# Substitutions in a minibinder against a Flavobacteriaceae lipocalin-like protein

The target was a lipocalin-like domain-containing protein from Flavobacteriaceae, and the sequence shown may be a single domain of it.

Target sequence: MKYKYCFLLLFLILINCAKSNEPIVSNETLIVGKWELTEAYISAGGPQYWIDVENGHDIDFLENVTFSSSRFTECTTGTFSIIENKLLLKYNCQDFNSEYENEQGYITYDLEFYSDYFIVSPTSGPICIEGCSYKYQKK

Starting binder: MEVIVRDADGSYYRVAIDYDPEKGTVEARVVEKLDPDDDIDESKVVYLAGRFSEELQAKPASPNIVALLDPSGMYLGLVELQ

Predicted complex (target, then binder):
């Protein structure tokens, strides 16, 4: 009698169909669009929590790997790349220095990408001692 | 209330915070940039996690704590009110 292996195979197929809530592997195409900073994660030696950001800046990522952003009034444009779940920004205005850049001139983040929001955590410039993160929502 | 803050590029500022807990509103403004040679009590300085020029945002974080944000909405730090 060989029916017990048939039942085991069916059970394994059902297990393999389980959905996942993991971050999506991101690339320059998937992040294309308009995003708004909506939340900040605060960690400052006490309770840690997300707060709402009411007047967050915008970022618009374009298909030609350029972006525009209202974060800095001195420079609103640049180029971006995504490498192994890191977001790299390079602002392109002459003589602009935000003080957040690394030695190669990039502002860098660890990136967690989801379908309608992403979270970044700074990896260049002034870094929160206990960490901070920022959530951007799709506009 | 006033507090002295140090931003991420090492500049010191005096910041005025007006918190109305009954309305749940808070405002923060930079009063002045301080000279590094001033007699600054470092034990009372709030260290901020980012830079700003002369503008801030503020948001209530709890009945006695105010979150400071830069003009673009990036977190800078927390100030405990007395």
């Amino acid at each position: 009698m060989k029916y017990k292996y048939c039942f085991l195979l069916l059970f394994l197929i059902l297990i393999n169909c389980a959905k996942s809530n993991e971050p999506i592997v991101s690339n320059e195409t998937l992040i294309v669009g308009k995003w708004e900073l909506t939340e900040a994660y605060i960690s400052a030696g006490g309770p840690q929590y997300w707060i709402d950001v009411e007047n967050g800046h915008d970022i618009d990522f374009l298909e030609n790997v350029t972006f525009s952003s209202s974060r800095f009034t001195e420079c609103t444009t640049g180029t971006f790349s995504i490498i192994e779940n890191k977001l790299l920004l390079k602002y392109n205005c002459q003589d602009f220095n935000s003080e957040y850049e690394n030695e190669q001139g990039y502002i860098t983040y660890d990136l967690e990408f989801y379908s309608d929001y992403f979270i970044v955590s700074p990896t260049s410039g002034p870094i929160c001692i206990e960490g901070c993160s920022y959530k951007y929502q799709k506009k | 209330m006033e507090v002295i803050v140090r931003d991420a590029d090492g500049s010191y500022y005096r910041v005025a915070i007006d918190y109305d807990p009954e309305k749940g509103t808070v405002e923060a403004r930079v009063v002045e940039k301080l000279d590094p040679d001033d007699d600054i009590d470092e034990s009372k300085v709030v260290y901020l996690a980012g830079r700003f020029s002369e503008e801030l945002q503020a948001k209530p974080a709890s009945p006695n704590i105010v979150a400071l944000l830069d003009p673009s909405g990036m977190y800078l730090g927390l100030v405990e009110l007395q």

Every structure and outcome described here is a computed prediction, and none comes from a binding measurement.

## R51N/M74K

The first design combined R51N and M74K, and the modelled interface deteriorated relative to the starting binder, which was the initial reference. Both positions lay in binder loops. One substitution removed a positive charge, and the other put a positive charge in place of a hydrophobic side chain. Neither this design nor the starting binder could be placed reliably on the target, so there were no contacts to explain the difference. The pair was dropped.

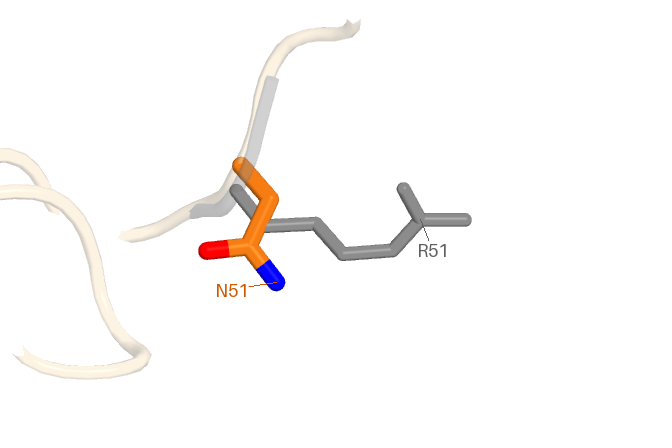
Close-up of R51N, with the old binder laid onto the new pose and no target residue near enough to draw; in the close-ups, old side chains are gray, new ones orange and target residues blue. Only one of the repeated predictions is pictured each time, with dashes for its possible hydrogen bonds; a bond that most other predictions lack is treated as absent in the text.

## S72D/M74F

With S72D/M74F, the modelled interface deteriorated as well. The same binder loop received a carboxylate in place of a small hydroxyl group and a rigid ring in place of flexible methionine. The binder's position remained uncertain, and the loss could not be assigned to either substitution. The starting binder stayed as the reference.

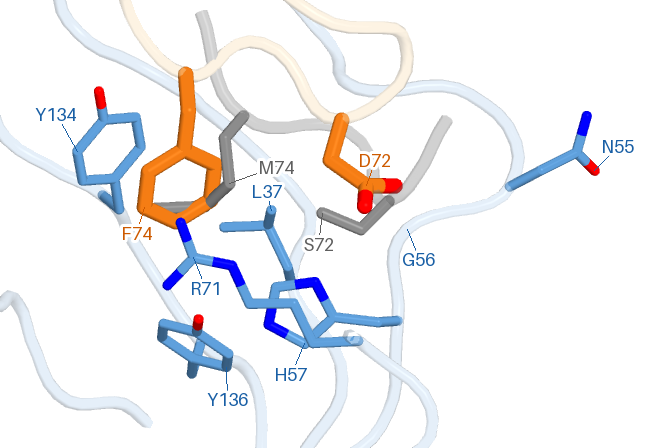
S72D/M74F, shown with target Leu37, Asn55, Gly56, His57, Arg71, Tyr134 and Tyr136.

## Y75H/L78I

Y75H/L78I left the modelled interface essentially unchanged. Both were fairly conservative substitutions, giving a smaller, more polar ring at loop position 75 and a differently branched hydrophobic side chain at position 78 in the binder's sixth strand. With no dependable docking before or after, the result said little about what either position needed. Neither substitution was kept.

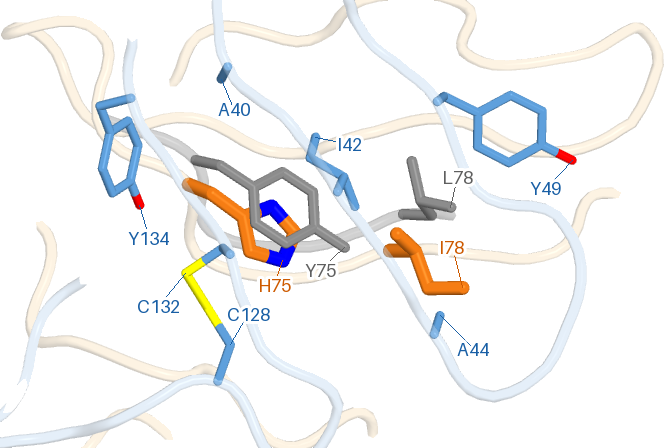
Y75H/L78I, shown with target Ala40, Ile42, Ala44, Tyr49, Cys128, Cys132 and Tyr134.

## K59H

K59H made no appreciable difference to the modelled interface. It replaced a long, charged side chain in the binder's fourth strand with a shorter ring that is mostly neutral at physiological pH. The prediction still did not settle on a binding mode, and Lys59 was retained.

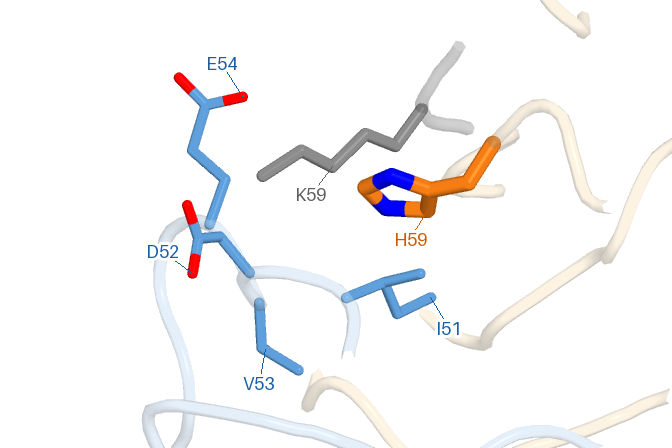
K59H, shown with target Ile51, Asp52, Val53 and Glu54.

## L78N

On introducing L78N, the modelled interface improved greatly. The binder now took up a well-defined position, in which Asn78 made a hydrogen bond to the backbone of target Ser43, a loop residue.

Asparagine is close to leucine in size but ends in an amide that can donate and accept hydrogen bonds. Neither the original leucine nor the isoleucine tried earlier could offer such a side-chain bond. A plausible reading was that this part of the target needed a polar partner for its backbone, which helped fix the binder in place, although a single bond may not explain so large a gain. This design became the reference.

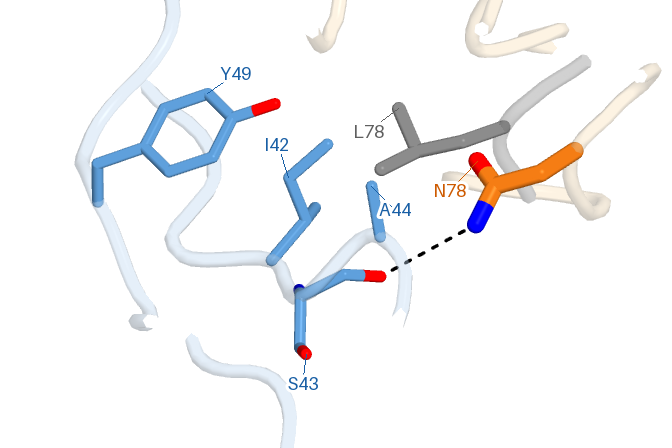
L78N, shown with target Ile42, Ser43, Ala44 and Tyr49.

## K59D

K59D caused the modelled interface to deteriorate sharply. In the new reference, binder Lys59 lay against target Ile51 and formed a salt bridge with target Glu54. With aspartate there, the binder no longer docked convincingly.

Lysine could serve both partners, with its hydrocarbon stem on the isoleucine and its amino group at the glutamate. Aspartate has little nonpolar surface, and it would bring a negative charge toward an acidic stretch of the target containing Asp52 and Glu54. Lost packing and repulsion probably both contributed, and the substitution was discarded.

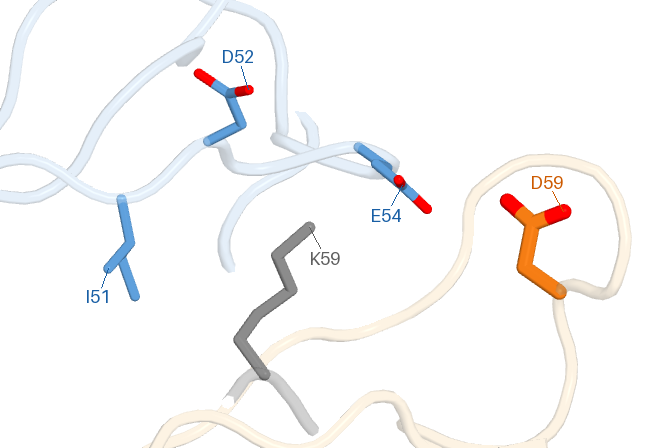
K59D, laid onto the earlier design's pose, with target Ile51, Asp52 and Glu54.

## L69V

The modelled interface deteriorated severely with L69V. Leu69, in the binder's fifth strand, had only grazed target Ile51 and Val53, yet shortening it to valine left the binder without a reliable placement. Such light contacts did not account for the size of the effect. Leucine may also have supported the neighbouring binder structure in a way that the shorter, beta-branched valine could not. The reference kept Leu69.

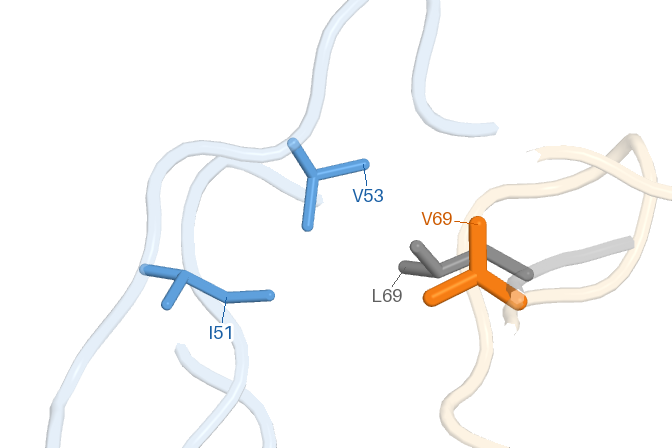
L69V, shown with target Ile51 and Val53.

## M74H

M74H led to a large deterioration of the modelled interface. In the reference, binder Met74 nestled against target His57, Arg71 and Tyr134, whereas the histidine design had no trustworthy binding mode.

Methionine is nonpolar and flexible, so it can mould itself to aromatic rings and the stem of an arginine. Histidine is shorter, stiffer and more polar, and probably could not fill the same space. The earlier designs with lysine or phenylalanine here were consistent with a preference for methionine, though each had carried a second substitution. Met74 stayed.

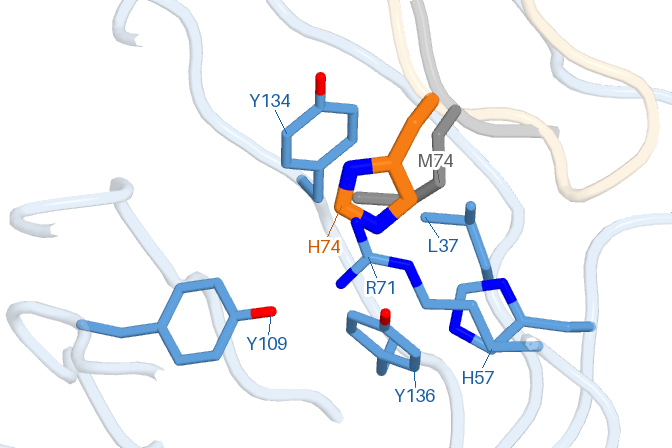
M74H, shown with target Leu37, His57, Arg71, Tyr109, Tyr134 and Tyr136.

## Y75K

When Y75K was made, the modelled interface deteriorated markedly. Binder Tyr75 had rested against target Ile42, Cys128 and Tyr134, while its backbone hydrogen-bonded to Tyr134. The lysine design lost the defined pose altogether.

These target residues offered a largely nonpolar surface, well suited to a broad ring. Lysine would cover it less fully and bring a charge that is costly to bury. It has the same backbone groups as tyrosine, so the side chain was the likely cause. The earlier histidine had been tolerated, but only in a binder with no defined pose to lose. The reference was unchanged.

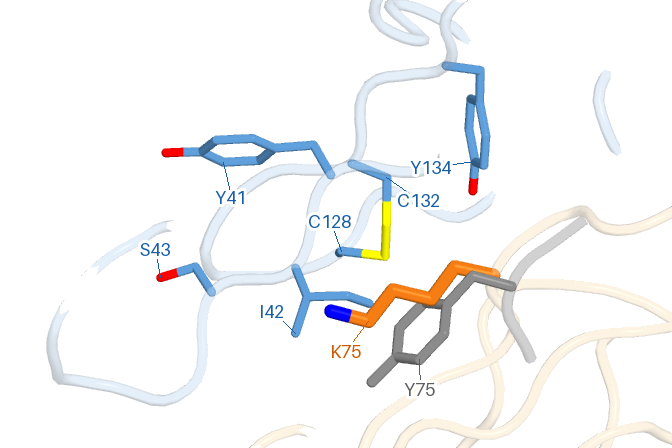
Y75K, shown with target Tyr41, Ile42, Ser43, Cys128, Cys132 and Tyr134.

## L69K

L69K also made the modelled interface deteriorate steeply. The glancing contacts of binder Leu69 with target Ile51 and Val53 gave way to an uncertain placement of the whole binder. Valine had kept the hydrophobic character without the reach, and lysine supplied reach but added a charge. Together they suggested that both the shape and the nonpolar nature of leucine mattered, possibly for the binder's own packing. Lysine was not adopted.

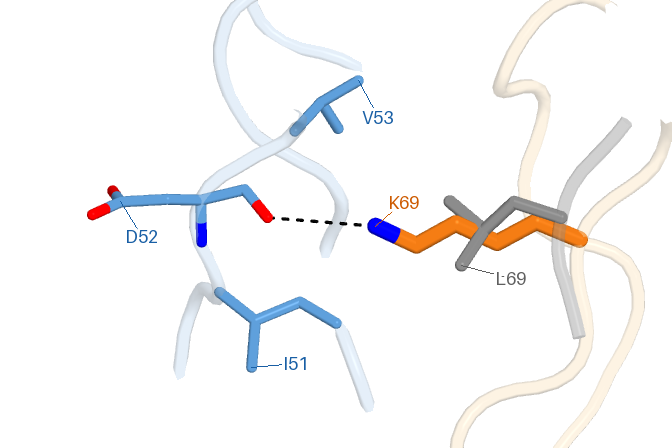
L69K, shown with target Ile51, Asp52 and Val53.

## P71I

After P71I, the modelled interface was about as good as before. Binder Pro71, in a loop, only brushed target Asn55, and isoleucine did the same. Elsewhere, binder Gln57 lost its packing against Asn55 and its hydrogen bond to that residue's backbone. The lack of a net effect suggested that neither the proline ring nor these glutamine contacts were critical. With nothing gained, the reference kept Pro71.

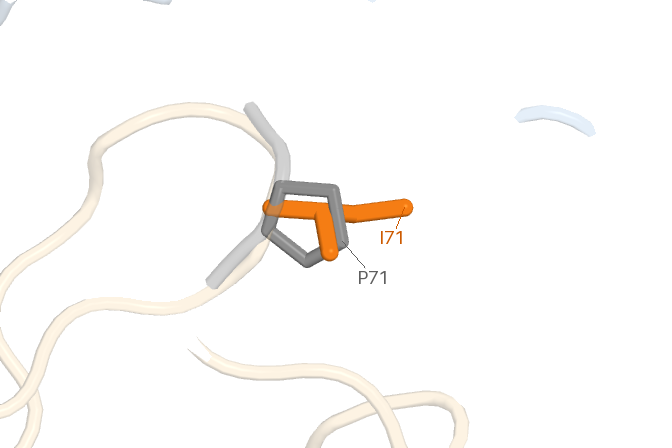
P71I, with no target residue near enough to be drawn.

## Q57N

The modelled interface held roughly steady with Q57N. Gln57, in the binder's fourth strand, had lain against target Asn55 and hydrogen-bonded to its backbone. Asparagine carries the same amide on a chain one methylene shorter, and it made no persistent contact with the target, presumably for lack of reach.

As in the preceding design, these contacts disappeared at no evident cost. A hydrogen bond seen in a model need not contribute much, since water can often replace it. Gln57 was left in place.

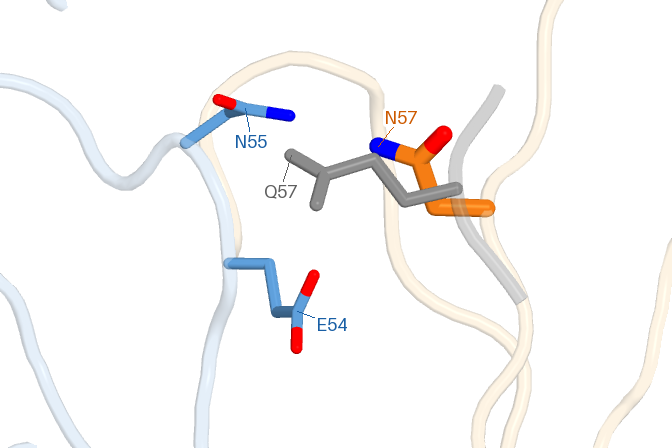
Q57N, shown with target Glu54 and Asn55.

## A8V

With A8V, the modelled interface improved. Ala8, in a binder loop, had made no consistent contact with the target, but valine reached target Glu99 and Pro126. Binder Arg51 also gained packing against target Ser98 and a hydrogen bond from its own backbone to target Tyr100.

The added methyl groups of valine suited the nonpolar proline ring and the stem of the glutamate. They may have drawn this side of the binder closer to the target loop spanning Ser98 to Tyr100, which would explain the new Arg51 contacts. The design, carrying A8V and L78N, became the reference.

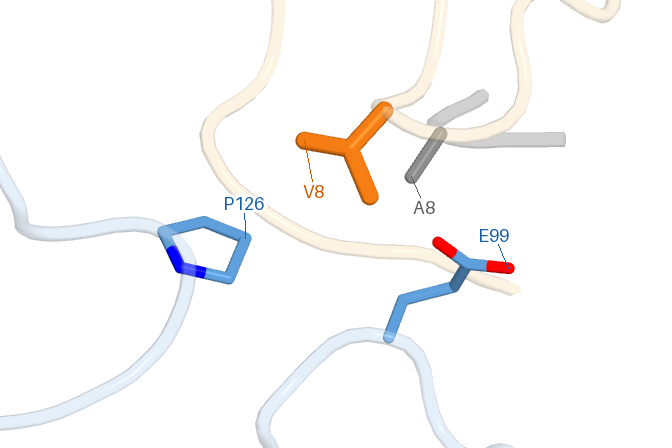
A8V, shown with target Glu99 and Pro126.

## S72Q

S72Q brought a pronounced deterioration of the modelled interface. Binder Ser72 had packed against target His57 and Arg71 and used its backbone to hydrogen-bond with His57, including a main-chain to main-chain bond. Gln72 preserved all of these interactions, so the contacts did not explain the loss.

One possibility was that a loop held this close to the target had little room for a longer side chain, or relied on serine to keep its shape. The earlier S72D/M74F result was compatible with that idea but did not test it separately. Serine was retained.

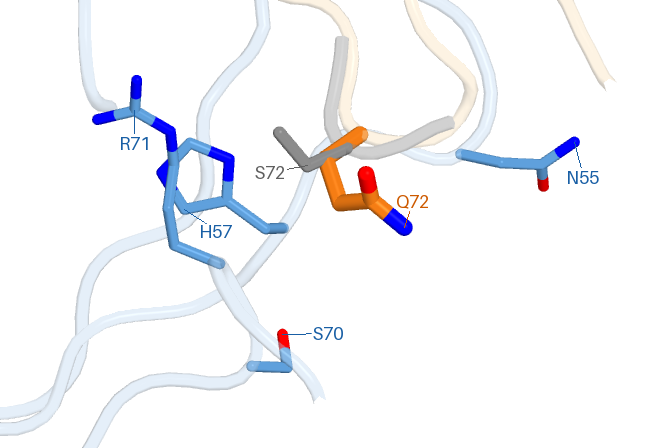
S72Q, shown with target Asn55, His57, Ser70 and Arg71.

## K59F/A61M

K59F/A61M changed two positions in the binder's fourth strand, and the modelled interface improved. Phe59 kept the packing on target Ile51 that lysine had provided, but gave up the salt bridge to target Glu54. Ala61 had contributed only a hydrogen bond from its backbone to target Tyr49. Met61 preserved that bond and spread its side chain over target Ile42, Ser43, Ala44 and Tyr49.

Greater nonpolar coverage was a plausible source of the gain, but neither substitution was tested alone, so the credit belonged to the pair. The salt bridge was evidently dispensable in this combination, which suggested that K59D had suffered from more than the loss of that bridge. Both substitutions were carried into the new reference.

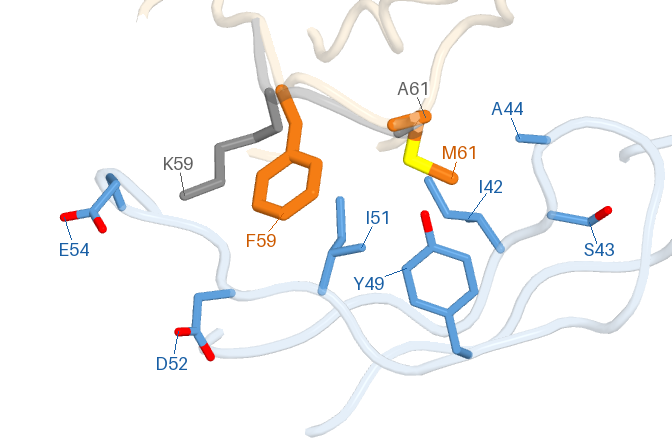
K59F/A61M, shown with target Ile42, Ser43, Ala44, Tyr49, Ile51, Asp52 and Glu54.

## M74K

Tested on its own, M74K made the modelled interface deteriorate drastically. The packing of binder Met74 against target His57, Arg71 and Tyr134 was lost along with any dependable pose. Lysine resembles methionine in length and flexibility, so its charge was the likely problem, particularly beside Arg71. Taken with the histidine and phenylalanine designs, this pointed to a site that preferred a side chain both pliable and nonpolar. The reference kept its methionine.

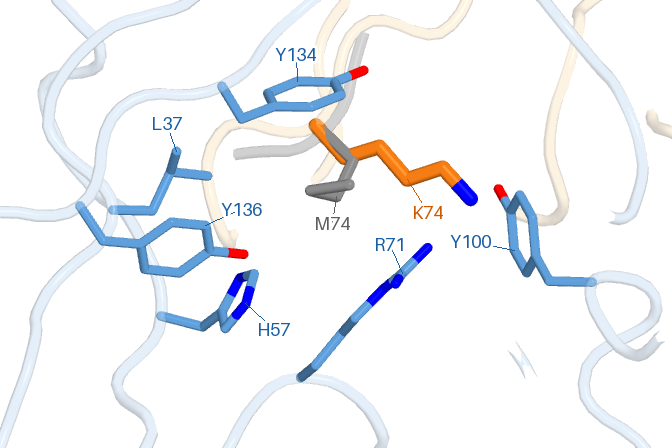
M74K, laid onto the earlier design's pose, with target Leu37, His57, Arg71, Tyr100, Tyr134 and Tyr136.

## Y75D

The modelled interface deteriorated heavily with Y75D. Binder Tyr75 had still covered target Ile42, Cys128 and Tyr134, with its backbone bonded to Tyr134, whereas the aspartate design could not be placed with confidence. Both positive and negative side chains had now disrupted the docking here, so the sign of the charge was unlikely to be the issue. The patch more probably needed the broad, uncharged surface of a ring. The substitution was discarded.

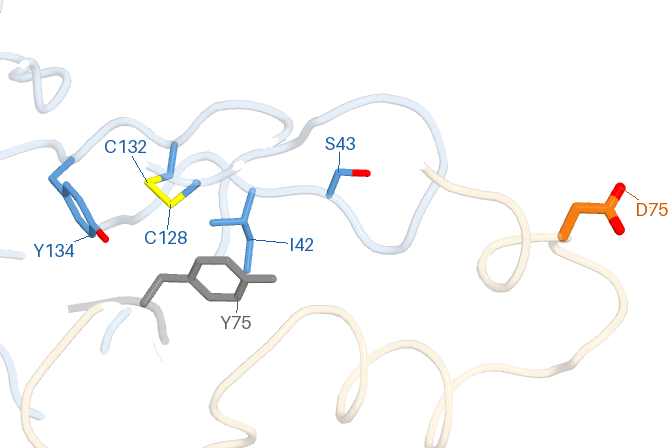
Y75D, laid onto the earlier design's pose, with target Ile42, Ser43, Cys128, Cys132 and Tyr134.

## The resulting design: A8V/K59F/A61M/L78N

The best design overall carried A8V/K59F/A61M/L78N. Its modelled interface was greatly improved over that of the starting binder and was predicted with confidence.

Final binder: MEVIVRDVDGSYYRVAIDYDPEKGTVEARVVEKLDPDDDIDESKVVYLAGRFSEELQAFPMSPNIVALLDPSGMYLGNVELQ

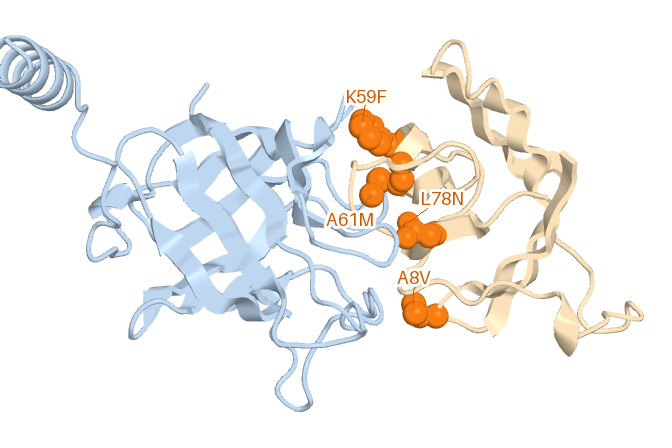
The whole final complex, with the target in pale blue, the binder in pale orange and the side chains that differ from the start as orange spheres.

## What this target wants from a binder

The predictions favored a small polar side chain at binder position 78, able to hydrogen-bond to the backbone of target Ser43. Asparagine there was the substitution that first gave a defined pose.

They also favored keeping the binder loop containing Ser72, Met74 and Tyr75. It presented a small residue whose backbone bonded to target His57, a flexible nonpolar chain against target His57, Arg71 and Tyr134, and an aromatic ring on target Ile42, Cys128 and Tyr134. Binder Leu69 was preferred to both alternatives despite its slight contact with the target.

Around these positions, the models favored added hydrophobic packing. Binder Val8 met target Glu99 and Pro126, while the Phe59 and Met61 pair covered target Ile51, Tyr49 and the stretch from Ile42 to Ala44. In the final model, binder Ile65 also lay against target Ala44, and binder Arg51 formed a salt bridge with target Glu74 and hydrogen bonds to target Ser98 and Tyr100, although neither position was varied alone. Binder positions 57 and 71, near target Asn55, tolerated the substitutions tried.

The predictions argued against a negative charge at binder position 59, valine or lysine at 69, glutamine at 72, a polar or charged replacement at 74, and a charge of either sign at 75.